# Mutating a minibinder against a bacterial AraC family regulator

The target is a bacterial transcriptional regulator of the AraC family, or possibly one domain of it.

Target sequence: MNVNQETLEKISTMSGTKLKNLFKEKYGQSITEYTQGKRMNVAETLLLNTKLPIKEIAQSVGYSSHSKFSIYYKRYKGKLPSEVRNLTCDHHNLNCDCSD

Starting minibinder: MSKRERRREAAKLLFKEIMKEFLKDVHGKENVSDDDVDDKFIEKAFEKLESQVDIDYQFDRVLELDVAFEVIKDESLSELKKLSPEEFINLVLN

A model of the two together, with the target as the first chain:
């Protein structure tokens, strides 16, 4: 039996707790630190490409608190979600007149 | 947009990123874009996830798969090269 196949099968049945322990042992950082960055990346894509309310985006990436989401987003991206949203040319219609 | 539709959009984006990372890191594909990923497959992957996991945990479950990929990708590269991104996702969702 292939060791890599056995490893893949083991991953498919792992709990979040088991993955957390393996990740910390292998990489020396918490899964939480790693996954926060991923949440912020998906949130950014939603901010730039949809008109969803920021509260709804926060919930979609796992935050129940809009204010807590905004604080973490700014920490990771350097700007508040509202600031990113205001940089888009068209929040409420399809026309964009953002020219220099 | 319903809660289900919003959670579906977020989870599908993360599935798409995992598949793009697989093409890039395992297959060595340059300039990977959204066009290199099968949207119909992502829809089916989400439907399978939805049947296994409560709506409030679906995004987190996909994050666990992303973490699992990071754990094994360097150690299992030669075996992973034998899989398409679709086959990999099917294996880890099983």
């Amino acid at each position: 039996m292939n060791v890599n196949q056995e490893t893949l099968e083991k991953i498919s049945t792992m709990s979040g707790t088991k993955l957390k322990n393996l990740f910390k042992e292998k990489y020396g950082q918490s899964i939480t630190e790693y996954t926060q960055g991923k949440r912020m990346n998906v949130a950014e894509t939603l901010l730039l490409n949809t008109k969803l309310p920021i509260k709804e985006i926060a919930q979609s990436v796992g935050y129940s608190s809009h204010s807590k989401f905004s604080i973490y987003y700014k920490r990771y991206k350097g700007k508040l979600p509202s600031e990113v949203r205001n940089l888009t040319c068209d929040h409420h219609n399809l026309n964009c007149d953002c020219s220099d | 947009m319903s809660k289900r539709e919003r959670r579906r959009e977020a989870a599908k984006l993360l599935f798409k990123e995992i598949m793009k990372e697989f093409l890039k890191d395992v297959h060595g594909k340059e300039n990977v874009s959204d066009d290199d990923v099968d949207d119909k497959f992502i829809e089916k992957a989400f439907e399978k996830l939805e049947s296994q996991v409560d709506i409030d945990y679906q995004f987190d479950r996909v994050l666990e798969l992303d973490v699992a990929f990071e754990v094994i990708k360097d150690e299992s590269l030669s075996e992973l090269k034998k899989l398409s991104p679709e086959e990999f996702i099917n294996l880890v969702l099983n």

Every structure and outcome here was computed, and none was confirmed by experiment.

## Ala11Leu/Glu75Phe

Neither Ala11 nor Glu75 of the binder had a steady target contact. With both replaced, predicted binding was far worse than for the starting design, which remained the lead. The complex could not be modelled reliably, leaving the cause unclear.

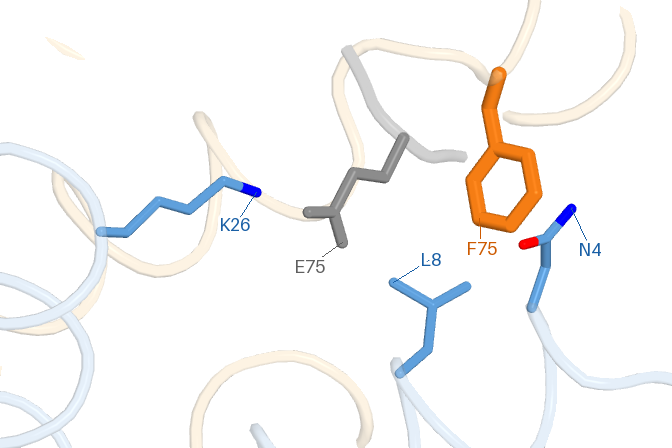
Glu75Phe overlaid on the earlier pose near target Asn4, Leu8 and Lys26, with the old side chain gray, the new one orange and target residues blue. Each close-up shows one of several predicted models, with close polar atoms joined by dashes; some don't hold up in repeat predictions, and the text doesn't count them.

## Glu9Leu/Ala68Tyr

The binder's Glu9 had no steady partner, and Ala68 only grazed target Ile11 and Leu19. This candidate's predicted binding was better, and it became the current lead.

Leu9 rested against target Leu46, while Tyr68 reached target Leu8, Ile11 and Ser12. Both probably covered greasy surface that had been underused, though their contributions could not be separated.

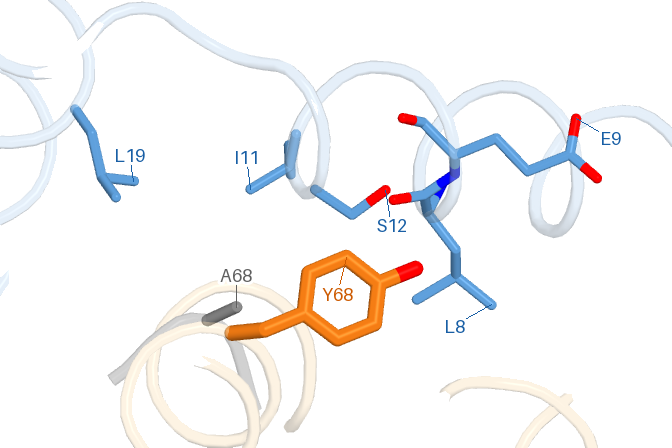
Ala68Tyr with target Leu8, Glu9, Ile11, Ser12 and Leu19.

## Asp60Leu/Leu63Phe

Binder Asp60 formed a salt bridge with target Arg39, and Leu63 lay against target Thr35, Lys38 and Arg39. The mutations made the binder far less potent in the prediction. No dependable pose emerged. Removing the arginine's charge partner or forcing in a ring could each have been responsible.

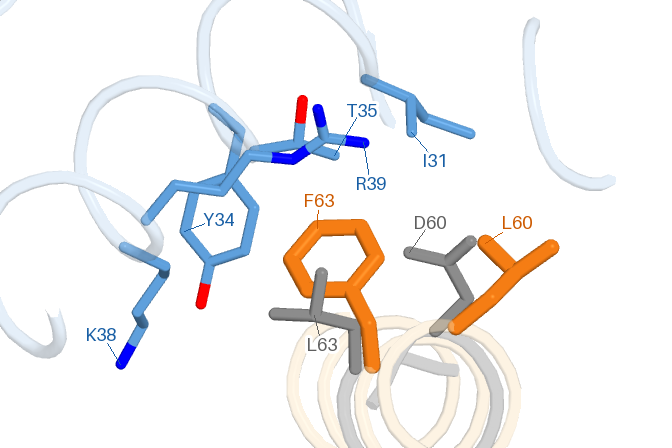
Leu63Phe and Asp60Leu with target Ile31, Tyr34, Thr35, Lys38 and Arg39.

## Asp66Ala/Glu75Leu

Binder Asp66 hydrogen-bonded to target Tyr34 and paired with Lys38, while Glu75 brushed target Lys26. The candidate was predicted to perform like the current lead and was not kept.

Ala66 held target Tyr34 through contact and a backbone hydrogen bond, and Leu75 grazed target Ile11. Binder Glu17 picked up a salt bridge to Lys38, perhaps making up for the aspartate.

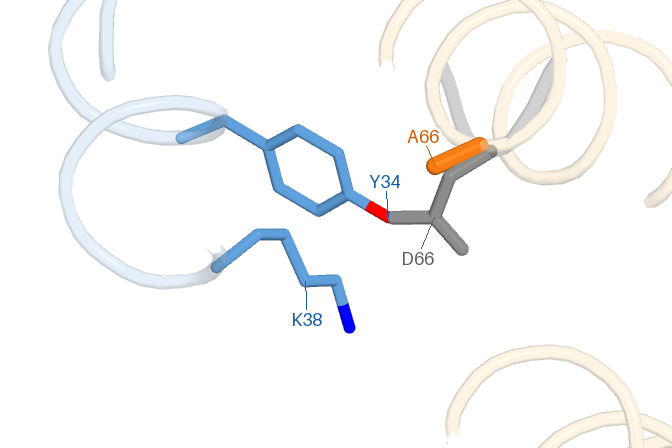
Asp66Ala with target Tyr34 and Lys38.

## Leu14Phe/Val71Ile

Binder Leu14 touched target Val42. Val71 sat against target Leu19 and Phe23, with a backbone hydrogen bond to Lys26. With both enlarged, the target was engaged far less well in the model.

Phe14 added target Lys38, but Ile71 kept only Leu19, and binder Leu13 lost target Val42. The extra bulk may have pushed neighboring contacts apart.

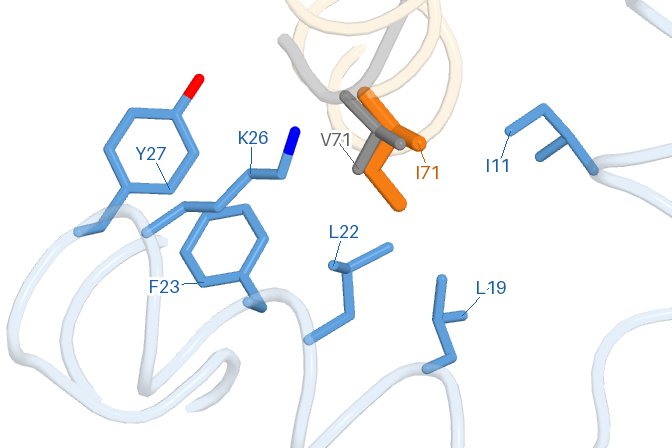
Val71Ile with target Ile11, Leu19, Leu22, Phe23, Lys26 and Tyr27.

## Leu14Glu/Glu79Asp

This candidate changed the binder's Leu14, next to target Val42, and Glu79, which had no steady partner in the current lead. Predicted binding was equivalent, so the lead stayed.

Glu14 only skimmed target Lys38 and Val42, and Asp79 sat near the like-charged target Glu6. Leucine's contact at 14 appeared dispensable.

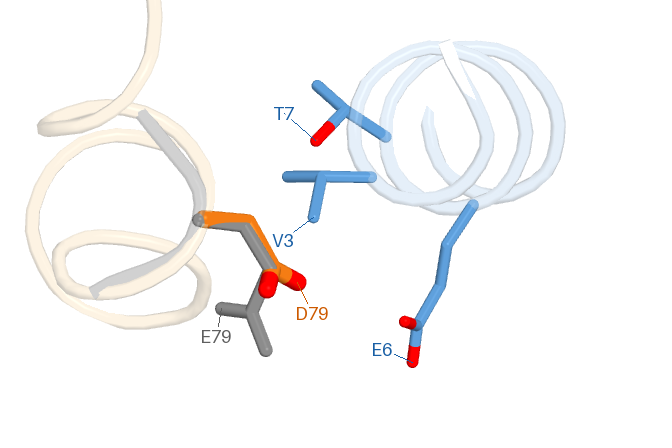
Glu79Asp with target Val3, Glu6 and Thr7, the old binder overlaid on the new pose.

## Ala10Leu/Glu70Ala

Binder Ala10 touched target Ser60. Glu70 lay against target Tyr27 and Tyr34, with a backbone hydrogen bond to the first and a further hydrogen bond to the second. Replacing both left the binder far less potent by prediction.

Leu10 reached target Leu46 and Ala70 let go of Tyr34. The pose shifted, and binder Met1, Arg6 and Leu9 all lost contacts. A leucine wedged into alanine's space could explain that, although the Tyr34 loss may have contributed.

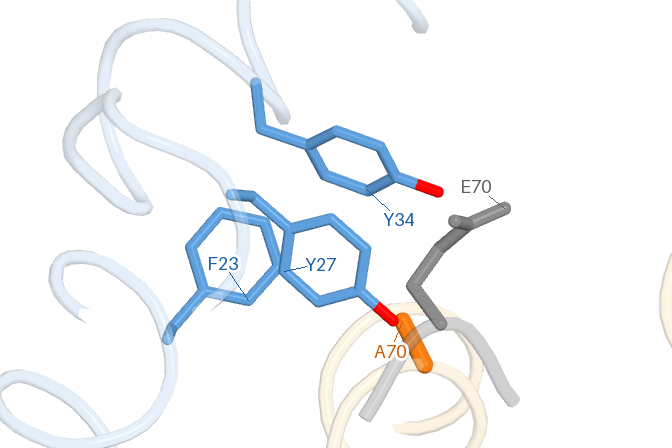
Glu70Ala with target Phe23, Tyr27 and Tyr34.

## Asp66Leu/Leu83Tyr

Binder Asp66 held target Tyr34 and Lys38, whereas Leu83, in a loop, had no steady contact. The candidate fell far short of the current lead in predicted binding.

The binder shifted, and neither new side chain found a partner. Since alanine had been tolerated at 66, leucine's bulk was a likelier problem than the missing charge, though Tyr83 could not be excluded.

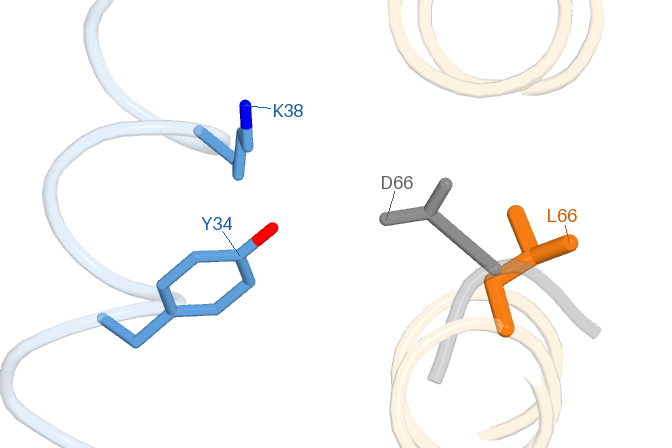
Asp66Leu with target Tyr34 and Lys38.

## Leu13Ile/Glu70Ser

Binder Leu13 covered target Val42, Thr45 and Leu46, and Glu70 spanned target Tyr27 and Tyr34. With these mutations, the target was predicted to be engaged as well as by the current lead, which stayed.

Ile13 preserved the hydrophobic contacts. Ser70 kept Tyr27 but lost Tyr34, suggesting that glutamate's hold on Tyr34 was not essential.

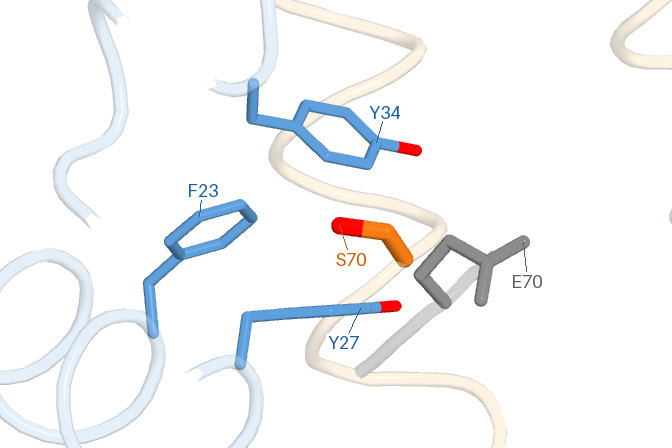
Glu70Ser with target Phe23, Tyr27 and Tyr34.

## Met1Ala/Leu14Ile

Binder Met1 leaned on target Leu52, and Leu14 on target Val42. Computed binding was equivalent, and neither mutation was carried forward.

Ala1 made only glancing contact, Ile14 retained Val42, and binder Arg7 gained a hydrogen bond to the backbone of target Gln59. The terminal methionine seemed to contribute little.

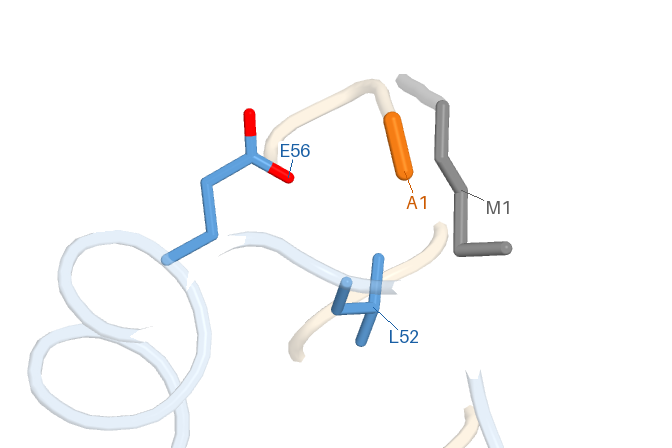
Met1Ala with target Leu52 and Glu56.

## Arg7Tyr/Ile72Phe

Binder Arg7 touched target Ser60, while Ile72 just reached target Ile11. The aromatic replacements left predicted potency about the same and were not kept.

Tyr7 contacted target Gln59 and Ser60, hydrogen-bonding to the Gln59 backbone, and Phe72 met target Thr7, Leu8 and Ile11. Why these added contacts brought no gain was unclear.

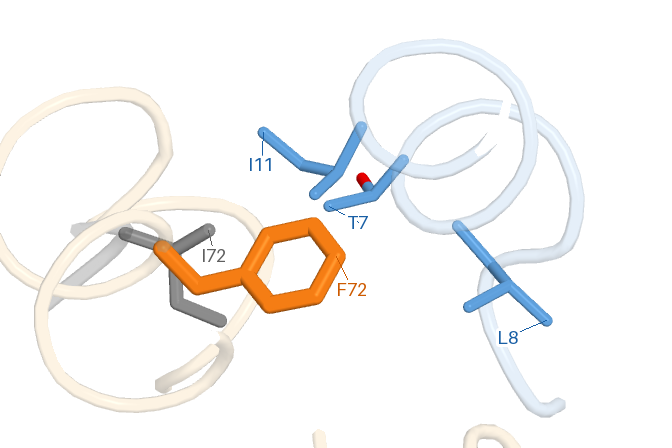
Ile72Phe with target Thr7, Leu8 and Ile11.

## Leu13Ile/Glu70Leu

Again the mutations fell on binder Leu13, over target Val42, Thr45 and Leu46, and Glu70, by target Tyr27 and Tyr34. This candidate was predicted to underperform the current lead by a wide margin.

It had no trustworthy pose. Because Leu13Ile had been tolerated alongside Ser70, the comparison pointed to Leu70, whose branched side chain may have fitted poorly by the tyrosines.

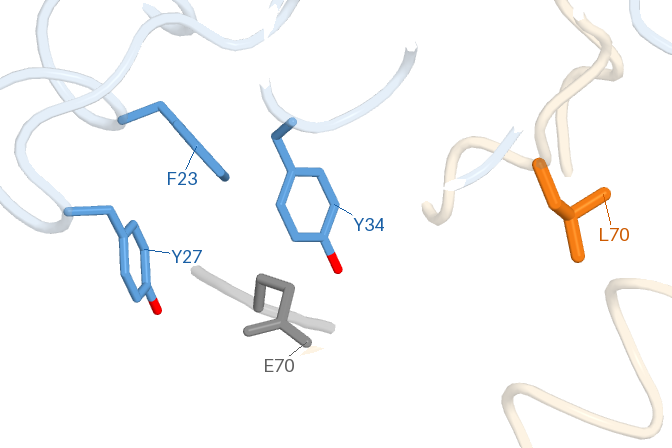
Glu70Leu overlaid on the earlier pose with target Phe23, Tyr27 and Tyr34.

## Leu9Asn/Glu70Lys

Binder Leu9 touched target Leu46, and Glu70 lay along target Tyr27 and Tyr34. With both changed, modelled engagement matched the current lead, which stayed.

In a shifted pose, Asn9 lost its contact, while Lys70 lay against target Phe23 and both tyrosines, and binder Asp74 gained Tyr27. A long, flexible chain apparently fitted at 70 with either charge, and its contacts may have offset the loss at 9.

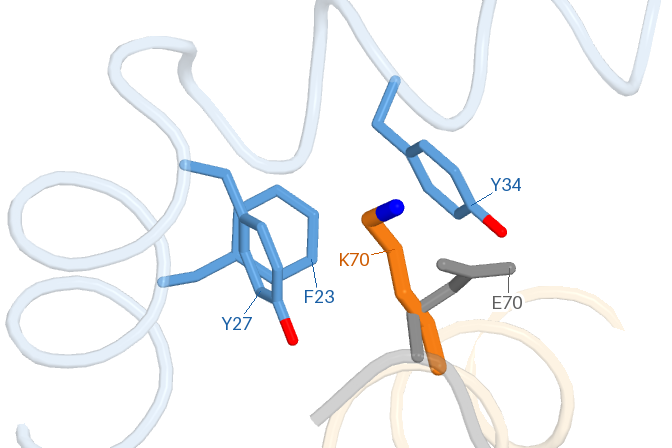
Glu70Lys with target Phe23, Tyr27 and Tyr34.

## Leu13Lys/Val71Lys

Binder Leu13 covered target Val42, Thr45 and Leu46, and Val71 met target Leu19 and Phe23. Predicted binding with lysine at both sites was far worse. The model could not place the binder convincingly, plausibly because each mutation put a charge against a hydrophobic patch.

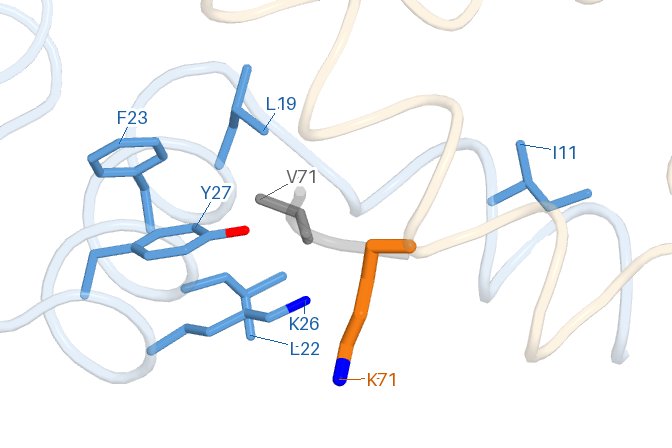
Val71Lys with target Ile11, Leu19, Leu22, Phe23, Lys26 and Tyr27.

## Phe59Asp/Asp60Gln

Binder Phe59 nestled against target Arg39, Val42 and Val61, beside Asp60's salt bridge to Arg39. The mutations made the binder far less potent in the prediction.

No reliable pose was found. Swapping the ring for a charge next to valines was probably costly, but removing Asp60 had also accompanied an earlier large drop.

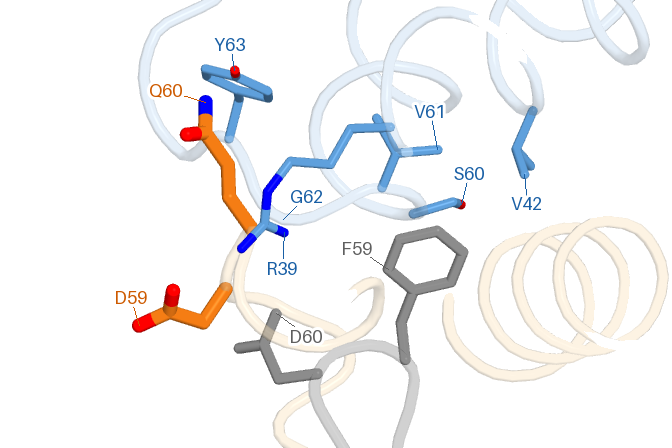
Phe59Asp and Asp60Gln overlaid on the earlier pose with target Arg39, Val42, Ser60, Val61, Gly62 and Tyr63.

## Leu14Val/Val71Ala

Binder Leu14 contacted target Val42, and Val71 contacted target Leu19, Phe23 and Lys26. The trimmed candidate was predicted to perform like the current lead and did not replace it.

Val14 only brushed Val42, and Ala71 kept just Phe23. Both sites seemed to accept shrinking more readily than growth.

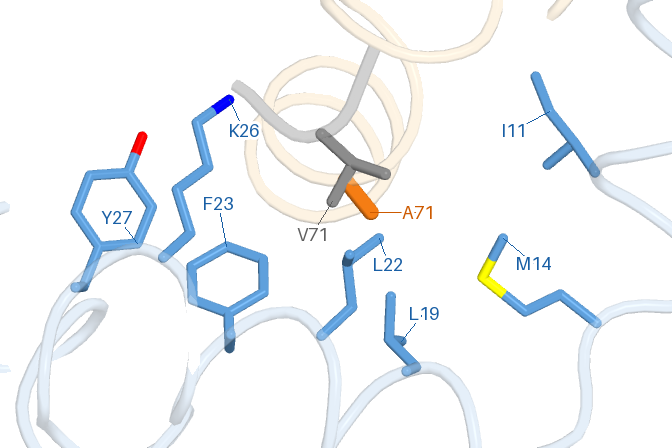
Val71Ala with target Ile11, Met14, Leu19, Leu22, Phe23, Lys26 and Tyr27.

## Leu63Glu/Asp66Tyr

Binder Leu63 lay against target Thr35, Lys38 and Arg39, and Asp66 held target Tyr34 and Lys38. With both replaced, predicted engagement was far worse.

Glu63 hydrogen-bonded to Thr35 and paired with Arg39, while Tyr66 touched only Lys38. Binder Glu70 lost target Tyr27 and its hydrogen bond to Tyr34. The new polar bonds apparently could not repay the disturbed fit along the helix.

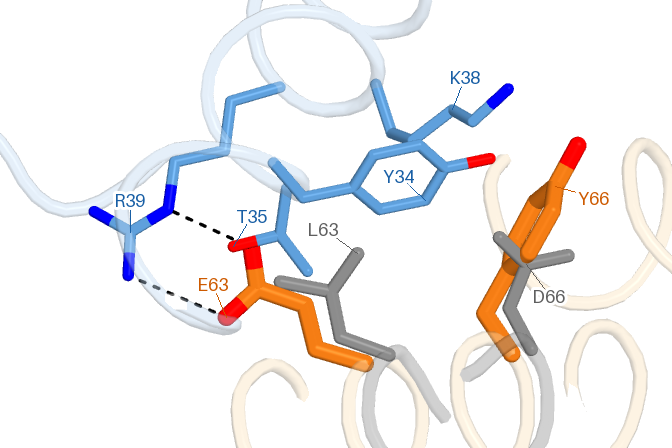
Leu63Glu and Asp66Tyr with target Tyr34, Thr35, Lys38 and Arg39.

## Glu70Met/Ser76Leu

Binder Glu70 spanned target Tyr27 and Tyr34, while Ser76 had no steady partner. Computed binding was better, and this candidate became the current lead.

Met70 lay against both tyrosines, with backbone hydrogen bonds to target Lys26 and Tyr27. Leu76 added target Thr7 and Ile11. Unbranched methionine may have fitted where leucine had not, but the gain could equally have come from Leu76 extending the hydrophobic interface.

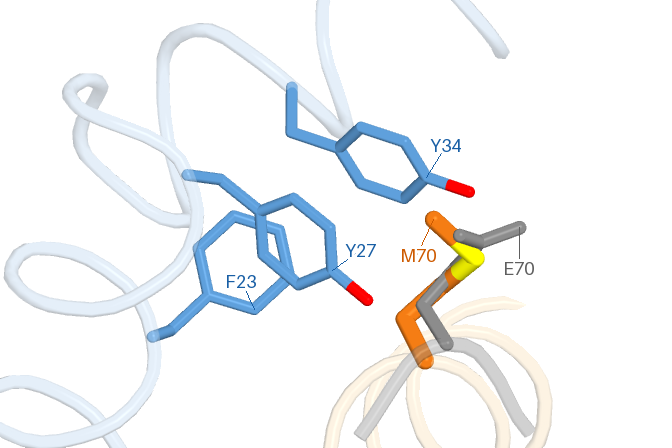
Glu70Met with target Phe23, Tyr27 and Tyr34.

## Gln58Ser/Val71Ile

Binder Gln58 had no steady contact, and Val71 sat against target Leu19 and Phe23. The mutations lowered predicted potency and were dropped.

Ser58 stayed unengaged, and Ile71 traded Leu19 for target Leu22. Binder Asp66 lost its salt bridge to target Lys38, and Met70 its bond to target Lys26. Crowding at 71 would fit both isoleucine candidates, although neither isolated it.

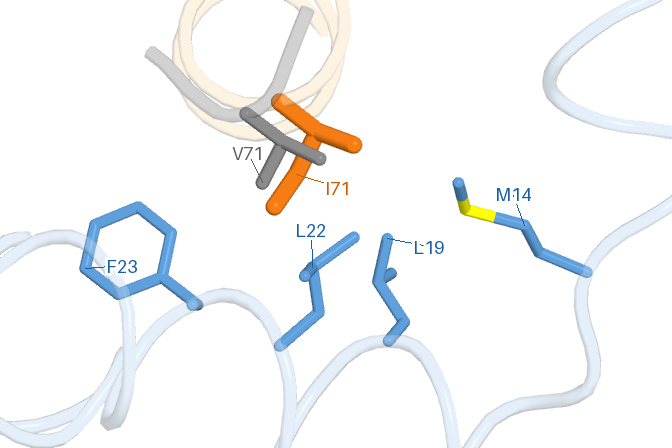
Val71Ile with target Met14, Leu19, Leu22 and Phe23.

## The final design

The best design carried Glu9Leu/Ala68Tyr/Glu70Met/Ser76Leu. It had a confidently modelled interface and far better predicted binding than the start.

Final sequence: MSKRERRRLAAKLLFKEIMKEFLKDVHGKENVSDDDVDDKFIEKAFEKLESQVDIDYQFDRVLELDVYFMVIKDELLSELKKLSPEEFINLVLN

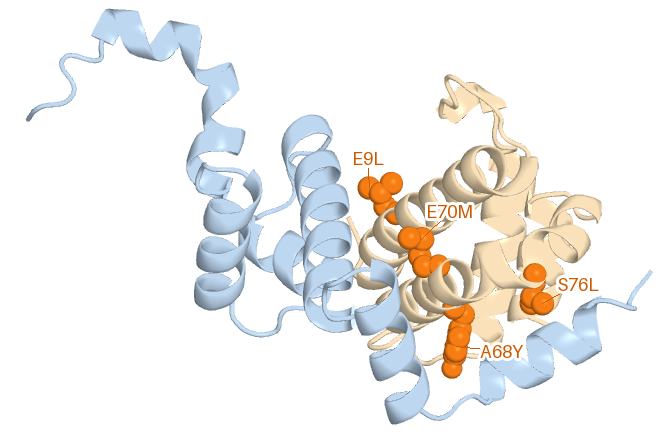
The final complex, with the target pale blue, the binder pale orange and the mutated side chains as orange spheres.

## What this target wants

The predictions favor a largely hydrophobic interface carried by the binder's first and third helices. At one end, they favor leucine or isoleucine at binder position 13 over target Val42, Thr45 and Leu46, and keeping Phe59, Asp60 and Leu63 around target Arg39. At the other, binder Val67 and a small nonpolar residue at 71 meet target Leu19 and Phe23.

The predicted gains came in pairs that covered more nonpolar surface: binder Leu9 on target Leu46 with Tyr68 near target Ser12 and Leu19, then binder Met70 along target Tyr27 and Tyr34 with Leu76 on target Thr7 and Ile11.

The predictions argue against leucine at binder position 70 and, less firmly because the mutations came together, against added bulk at 10, 14, 63, 66 and 71 or charges at 13, 59, 63 and 71. They favor filling open surface while leaving snug sites undisturbed.